Client: The target is an acylphosphatase from Caldilineae, with this sequence: MSQDATQSPGTSNDARLEARIYGRVQGVGFRYFVLEQAQTLRLTGTVRNVYFPRRMVEVVAEGPRPQLEQFLRALHRGPSMARVEQVDVQWSAARNEFSSFRIV

The starting minibinder is: SRFLRKIAREFARISSKYLERVTRLAERISPRVARRLYRDYDKIQGKYAERIRKLFRKAKSVDARLRRAVYRELRLLARDAERLLRDHRRFIQ

A model of the two together, with the target as the first chain:
């Protein structure tokens, strides 16, 4: 039998994704959608609504790059009632800043 | 404008305070009800943000009338958030 070693060093090479998401993305359950996606993909970070001066959703997420890329594809889709028009993305090395994923 | 930036900060502070309470309540209720709670809170935030945005669009200047109207909207945000939390306590498991 194998392998408790599946708790791999991949987490030590984690990336950081920062996204600003514009469109019909507030009032449609977007933040909860993001939380559920991040939990499924075992990512840490935050999501919040910004209302002023322009409406958008801000996401910061850390974890393995492949999972973050899946997550980014989910952000482009959004929940069914959303209309995501633009996603501005910045990538960097993880700072290991978060212990969980939270709506803030 | 300086006043708009001040109101954006106040809106964020009130919203964050109630979001913390929404989050703590969501941890004590079923996932289905939690999803609804977050959705409804998001709608409350959006409603008052839009009403405040409209006040700034209509205003010709930052005067006492605009200030009173905007702070009234902030109070209503808090009132509706309190009501939402109260209405959902019955779902605690």

Consultant: The structures are all computed, and every effect I describe rests on a prediction model's rating of the interface, with nothing measured.

Client: What does I52L do in the first round?

Consultant: Predicted affinity is essentially unchanged. In the binder's second helix, isoleucine and leucine both lie against the target's loop residue F52. The pose shifts, bringing binder L4, R53 and F56 onto that ring, while binder L19 leaves target I103 and binder R35 leaves target Y32 and E36. The gains and losses may cancel. The starting design remains the baseline.

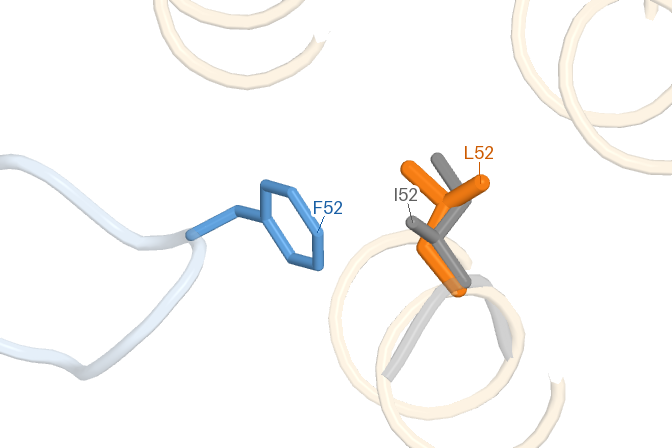
I52L beside target F52, with the old binder laid onto the new pose, the old side chain in gray, the new one in orange and the target in blue. Only one of the repeated predictions is pictured each time, with dashes for its possible hydrogen bonds; the text counts only contacts that most of the models share.

Client: How about P31L?

Consultant: It is inferior by the score, and we drop it. Binder P31 only grazes target Y32, yet with leucine the model cannot place the binder reliably. Proline often suits the beginning of a helix, so it may matter here for the shape of the second helix.

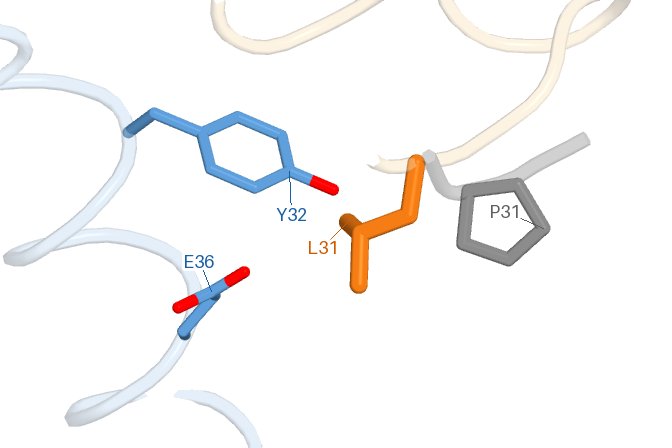
P31L with target Y32 and E36.

Client: And L19F, in the first helix?

Consultant: Predicted affinity rises sharply, making this the new baseline. Like leucine, phenylalanine rests against I103 and V104 at the target's C-terminus, and its broader ring plausibly covers this hydrophobic patch more fully. The pose also moves: binder L4, I7 and R53 reach target F52, while binder R35 and Y38 leave target Y32, and R35 loses its salt bridge to target E36. Some of the gain may come from that repositioning.

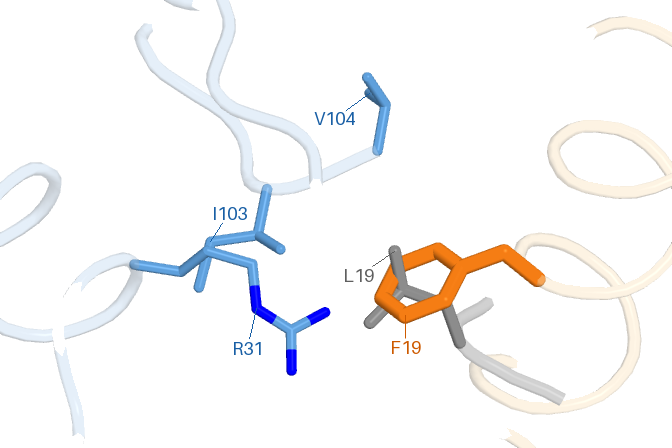
L19F with target R31, I103 and V104.

Client: What happens with F11Y?

Consultant: The score hardly moves, so F11 stays. In the first helix it touches both Y51 and F52 of the target. Tyrosine keeps only the F52 contact, while a salt bridge appears between binder D42 and target R55. The added hydroxyl seems tolerated, with no net benefit.

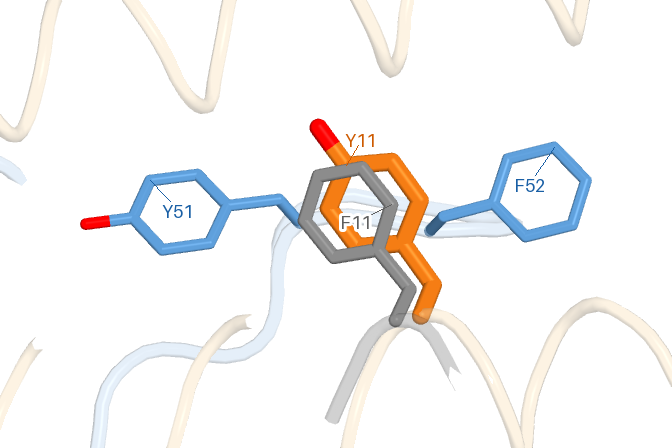
F11Y with target Y51 and F52.

Client: What about removing a hydroxyl, with Y41F?

Consultant: Predicted affinity falls steeply, and no dependable binding arrangement emerges. Y41, in the binder's second helix, has no consistent contact with the target in this baseline, so the contacts don't explain the loss. We keep tyrosine.

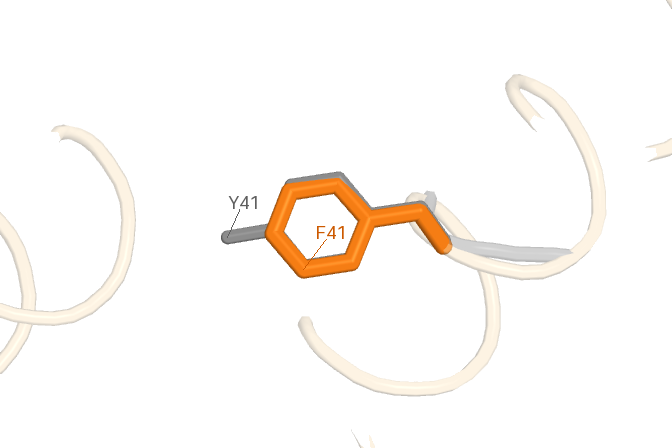
Y41F laid onto the earlier design's pose, with no target residue close enough to draw.

Client: How does A8W fare?

Consultant: It is far inferior by the score and is discarded. A8, in the binder's first helix, nestles against target F52, whereas tryptophan leaves the docking uncertain. My inference is that the small alanine leaves room for the target's ring, and a bulky indole competes for that space.

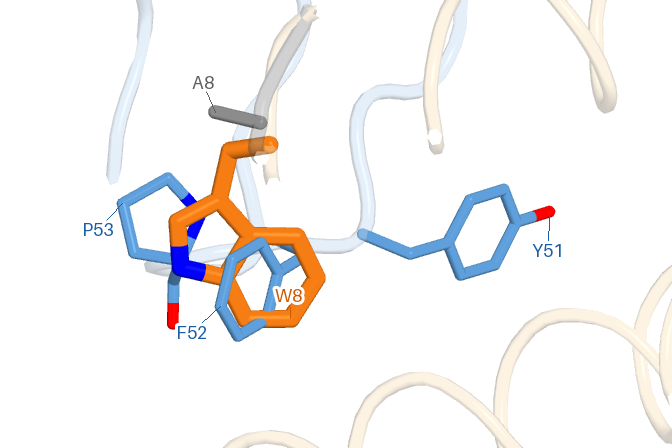
A8W laid onto the earlier design's pose, with target Y51, F52 and P53.

Client: What does the round with R53V show?

Consultant: A large fall in predicted affinity. From the second helix, binder R53 hydrogen-bonds to the backbone of target Y51 and P53 and leans on target F52, despite the nearby positive charge of target R55. Valine's side chain cannot make those bonds, which may be why the model finds no convincing placement. Arginine stays.

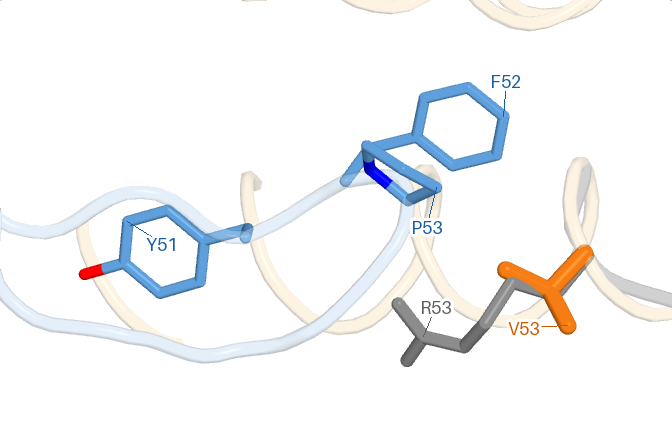
R53V laid onto the earlier design's pose, with target Y51, F52 and P53.

Client: And R53K, which keeps the charge?

Consultant: That is also much inferior to the baseline by the score. Lysine still touches target F52, but the backbone hydrogen bonds disappear, and binder F11 loses target Y51. Positive charge alone appears insufficient. Arginine's flat guanidinium can donate to several backbone carbonyls in a geometry lysine struggles to copy, so we retain it.

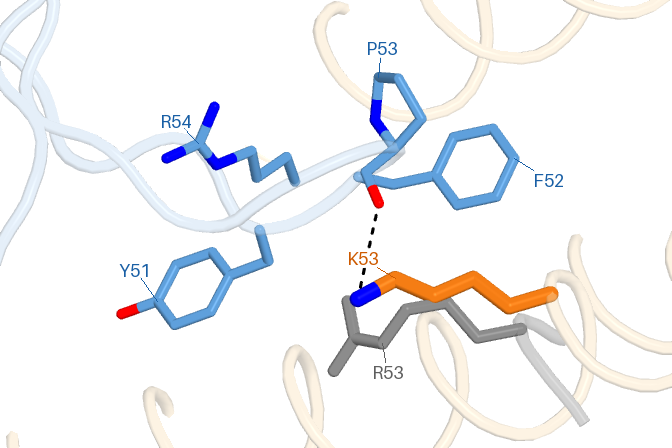
R53K with target Y51, F52, P53 and R54.

Client: What does I52L do now that F19 is present?

Consultant: It comes out level by the score. Leucine takes over isoleucine's contact with target F52, and binder D42 gains a salt bridge to target R55. The two equally sized hydrophobic side chains look interchangeable, and the baseline keeps I52.

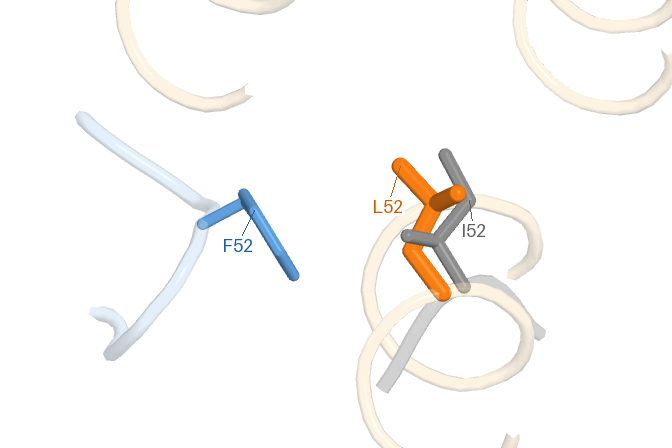
I52L with target F52.

Client: How about E20D?

Consultant: Predicted affinity drops a long way, so E20 remains. Neither acid holds a lasting contact with the target, leaving the result unexplained by the interface contacts. Aspartate is less favorable in helices and might disturb the first helix beside binder F19, but that is conjecture.

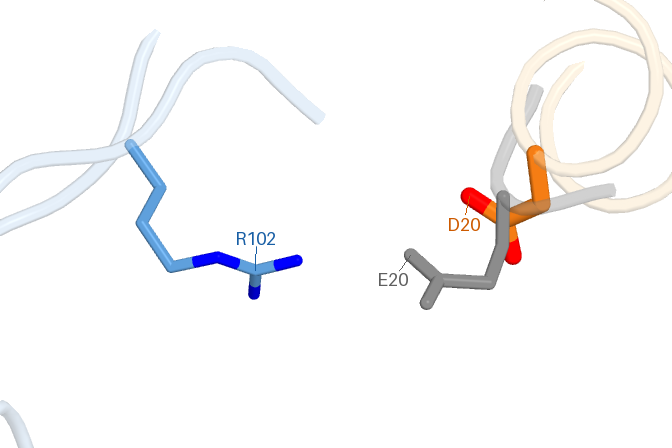
E20D with target R102.

Client: What is the effect of D42N?

Consultant: By the score it is greatly inferior, and it is set aside. D42, in the binder's second helix, hydrogen-bonds to target Y51. Asparagine is nearly the same size but neutral, and the binder's position becomes uncertain. The carboxylate probably matters, as a stronger hydrogen-bond acceptor or as a negative charge near the target's arginines.

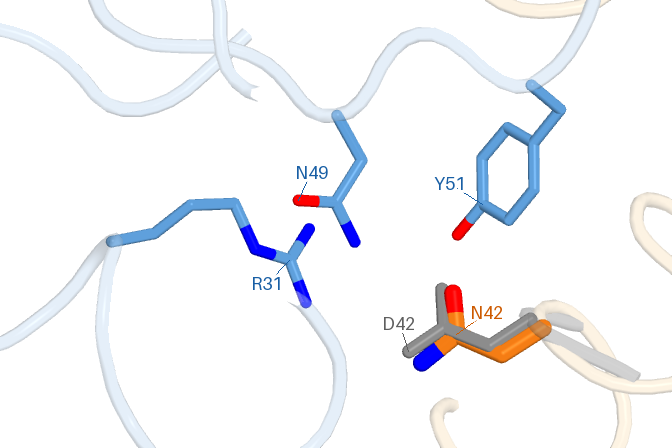
D42N laid onto the earlier design's pose, with target R31, N49 and Y51.

Client: And D42F at the same position?

Consultant: Here too predicted affinity falls heavily, with no trustworthy model of the complex. Phenylalanine gives up both the charge and the means to hydrogen-bond to target Y51, and adds bulk in polar surroundings. Both replacements suggest a need for the acid, so D42 is kept.

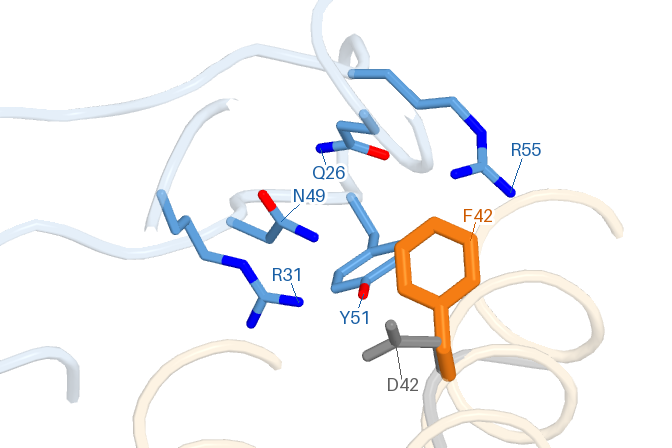
D42F laid onto the earlier design's pose, with target Q26, R31, N49, Y51 and R55.

Client: What about Q45T?

Consultant: It is far inferior by the score, and we leave it out. Binder Q45, a turn further along the second helix, lies against target Y51. With threonine, the model cannot settle on a docking. A short side chain branched next to the backbone may fail to reach the ring, and it also suits a helix less well.

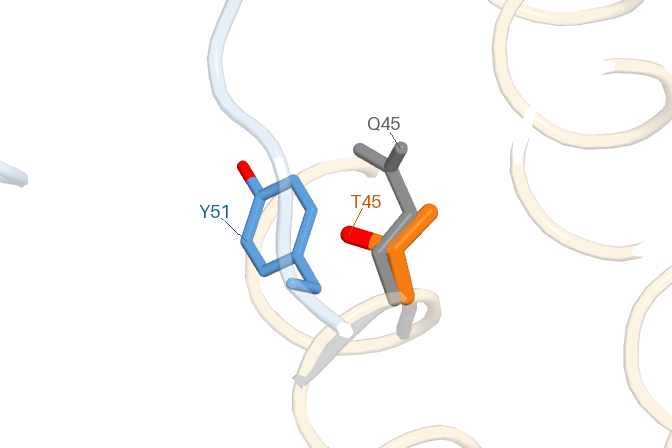
Q45T laid onto the earlier design's pose, with target Y51.

Client: And Q45M?

Consultant: Predicted affinity rises, and the baseline now carries L19F/Q45M. Methionine keeps the contact with target Y51, offering reach like glutamine's with a nonpolar end that probably suits the ring better. Binder Y41 also comes against target Y51, binder D42 forms the salt bridge to target R55, and binder R53 no longer sits close to that arginine's like charge.

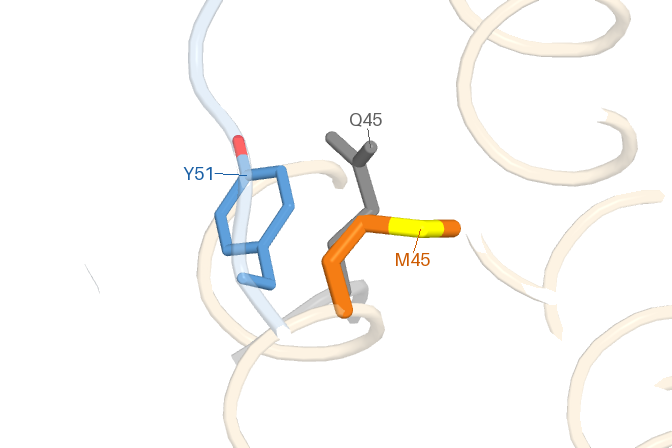
Q45M with target Y51.

Client: How does F11Y fare alongside M45?

Consultant: There is no real difference by the score. This time tyrosine preserves both of phenylalanine's contacts, with target Y51 and F52. Binder Y41 slips off target Y51, and binder R53 nears target R55 again. Either aromatic ring seems to serve, and we stay with F11.

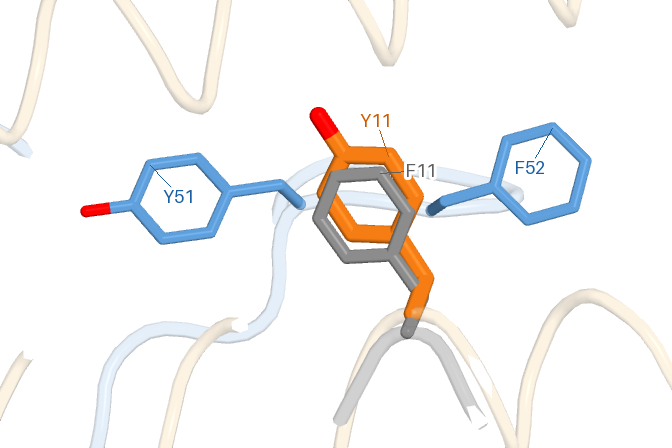
F11Y with target Y51 and F52.

Client: What does R53I do?

Consultant: Predicted affinity falls, so the mutation is not adopted. Isoleucine still meets target F52 but loses the hydrogen bonds to the backbone of target Y51 and P53, and binder Y41 loses target Y51. The fall is milder than with valine or lysine, though the baseline differs. All three suggest that hydrophobic contact or charge cannot replace arginine's hydrogen bonds.

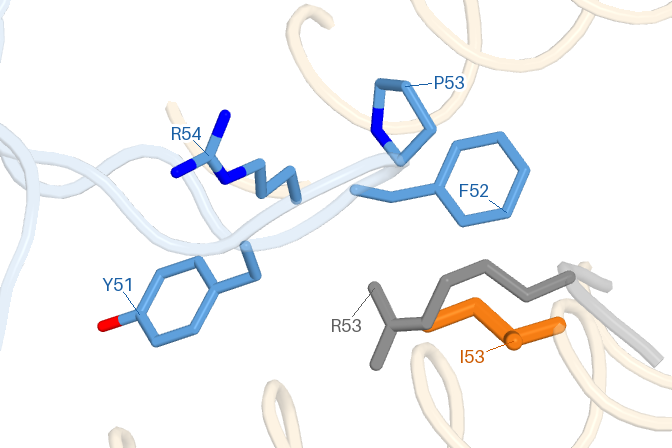
R53I with target Y51, F52, P53 and R54.

Client: And I52L on this baseline?

Consultant: Predicted affinity holds steady once more. Leucine sits against target F52 as isoleucine does. Binder Y41 loses target Y51 and binder R53 approaches target R55, just as with F11Y, so those two changes seem to cost little. I52 stays.

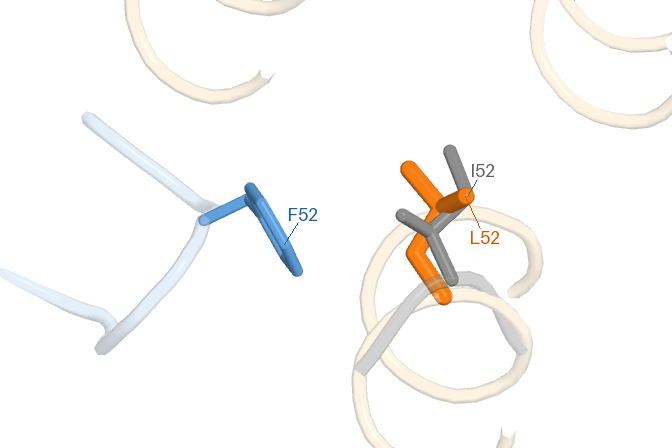
I52L with target F52.

Client: What happens with R35A?

Consultant: It ties with the baseline by the score, and we don't carry it forward. R35, early in the binder's second helix, starts out touching target Y32 and pairing with target E36, but has lost both since L19F. Alanine makes no regular contact either, so the trimming probably removes nothing the interface uses.

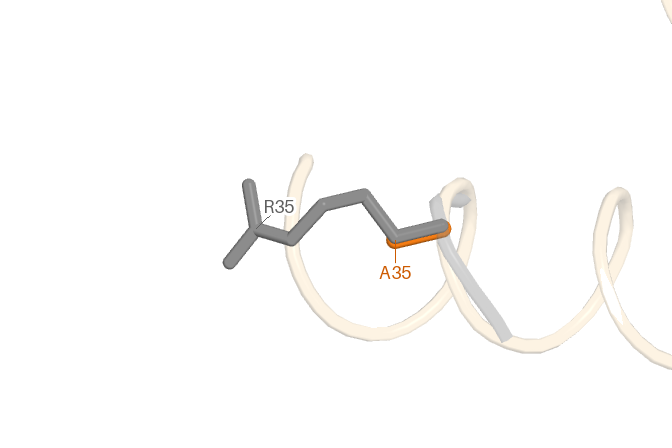
R35A, with no target residue close enough to draw.

Client: How about I52D?

Consultant: It is inferior by the score, and isoleucine is retained. Aspartate still touches target F52, but a carboxylate is likely a poorer partner for that ring than isoleucine or leucine. Binder Y41 also loses target Y51, binder D42 loses its salt bridge, and binder R53 moves close to target R55.

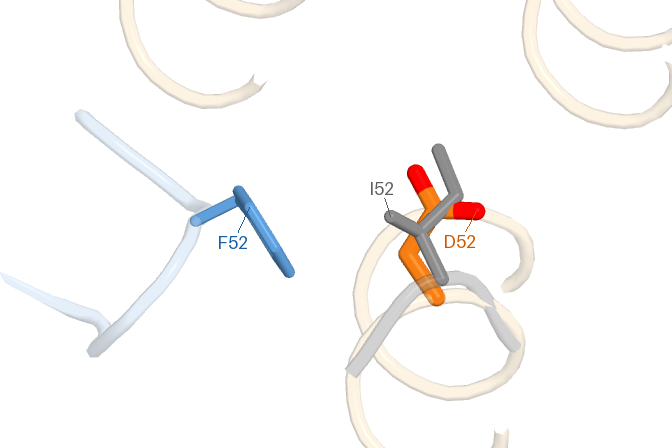
I52D with target F52.

Client: Which design is best overall?

Consultant: The one carrying L19F/Q45M. It is far superior to the start by the score, and its interface is predicted with confidence. Its sequence is: SRFLRKIAREFARISSKYFERVTRLAERISPRVARRLYRDYDKIMGKYAERIRKLFRKAKSVDARLRRAVYRELRLLARDAERLLRDHRRFIQ

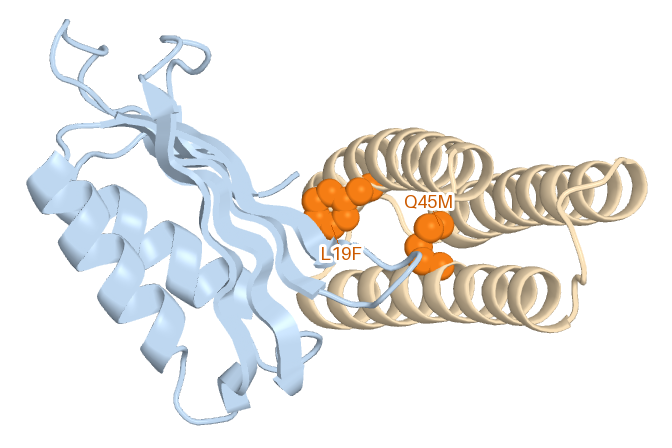
The whole final complex, with the target in pale blue, the binder in pale orange and the side chains that differ from the start as orange spheres.

Client: So what does this target want from a binder?

Consultant: The predictions favor a largely hydrophobic cradle for the target's Y51 and F52. Binder L4, I7, A8, F11, I52, R53 and F56 surround F52, while binder F11, Y41, M45 and A49 meet Y51. Within that cradle they favor a small side chain at 8, phenylalanine or tyrosine at 11, long, nonpolar methionine at 45, and isoleucine or leucine at 52.

Two polar anchors accompany it: binder R53 hydrogen-bonds to the loop's backbone, and binder D42 pairs with target Y51 and R55. Away from the loop, phenylalanine at binder position 19 is preferred over leucine against target I103 and V104, and binder Y38 touches target M1, though no round tests that position.

In the binder, the predictions argue against bulk at 8, short, branched threonine at 45, an acid at 52, and replacing D42 or R53, even with close relatives. They also favor keeping E20, P31 and Y41. R35 can be trimmed at no apparent cost, but these three show that having little contact with the target does not make a residue safe to change.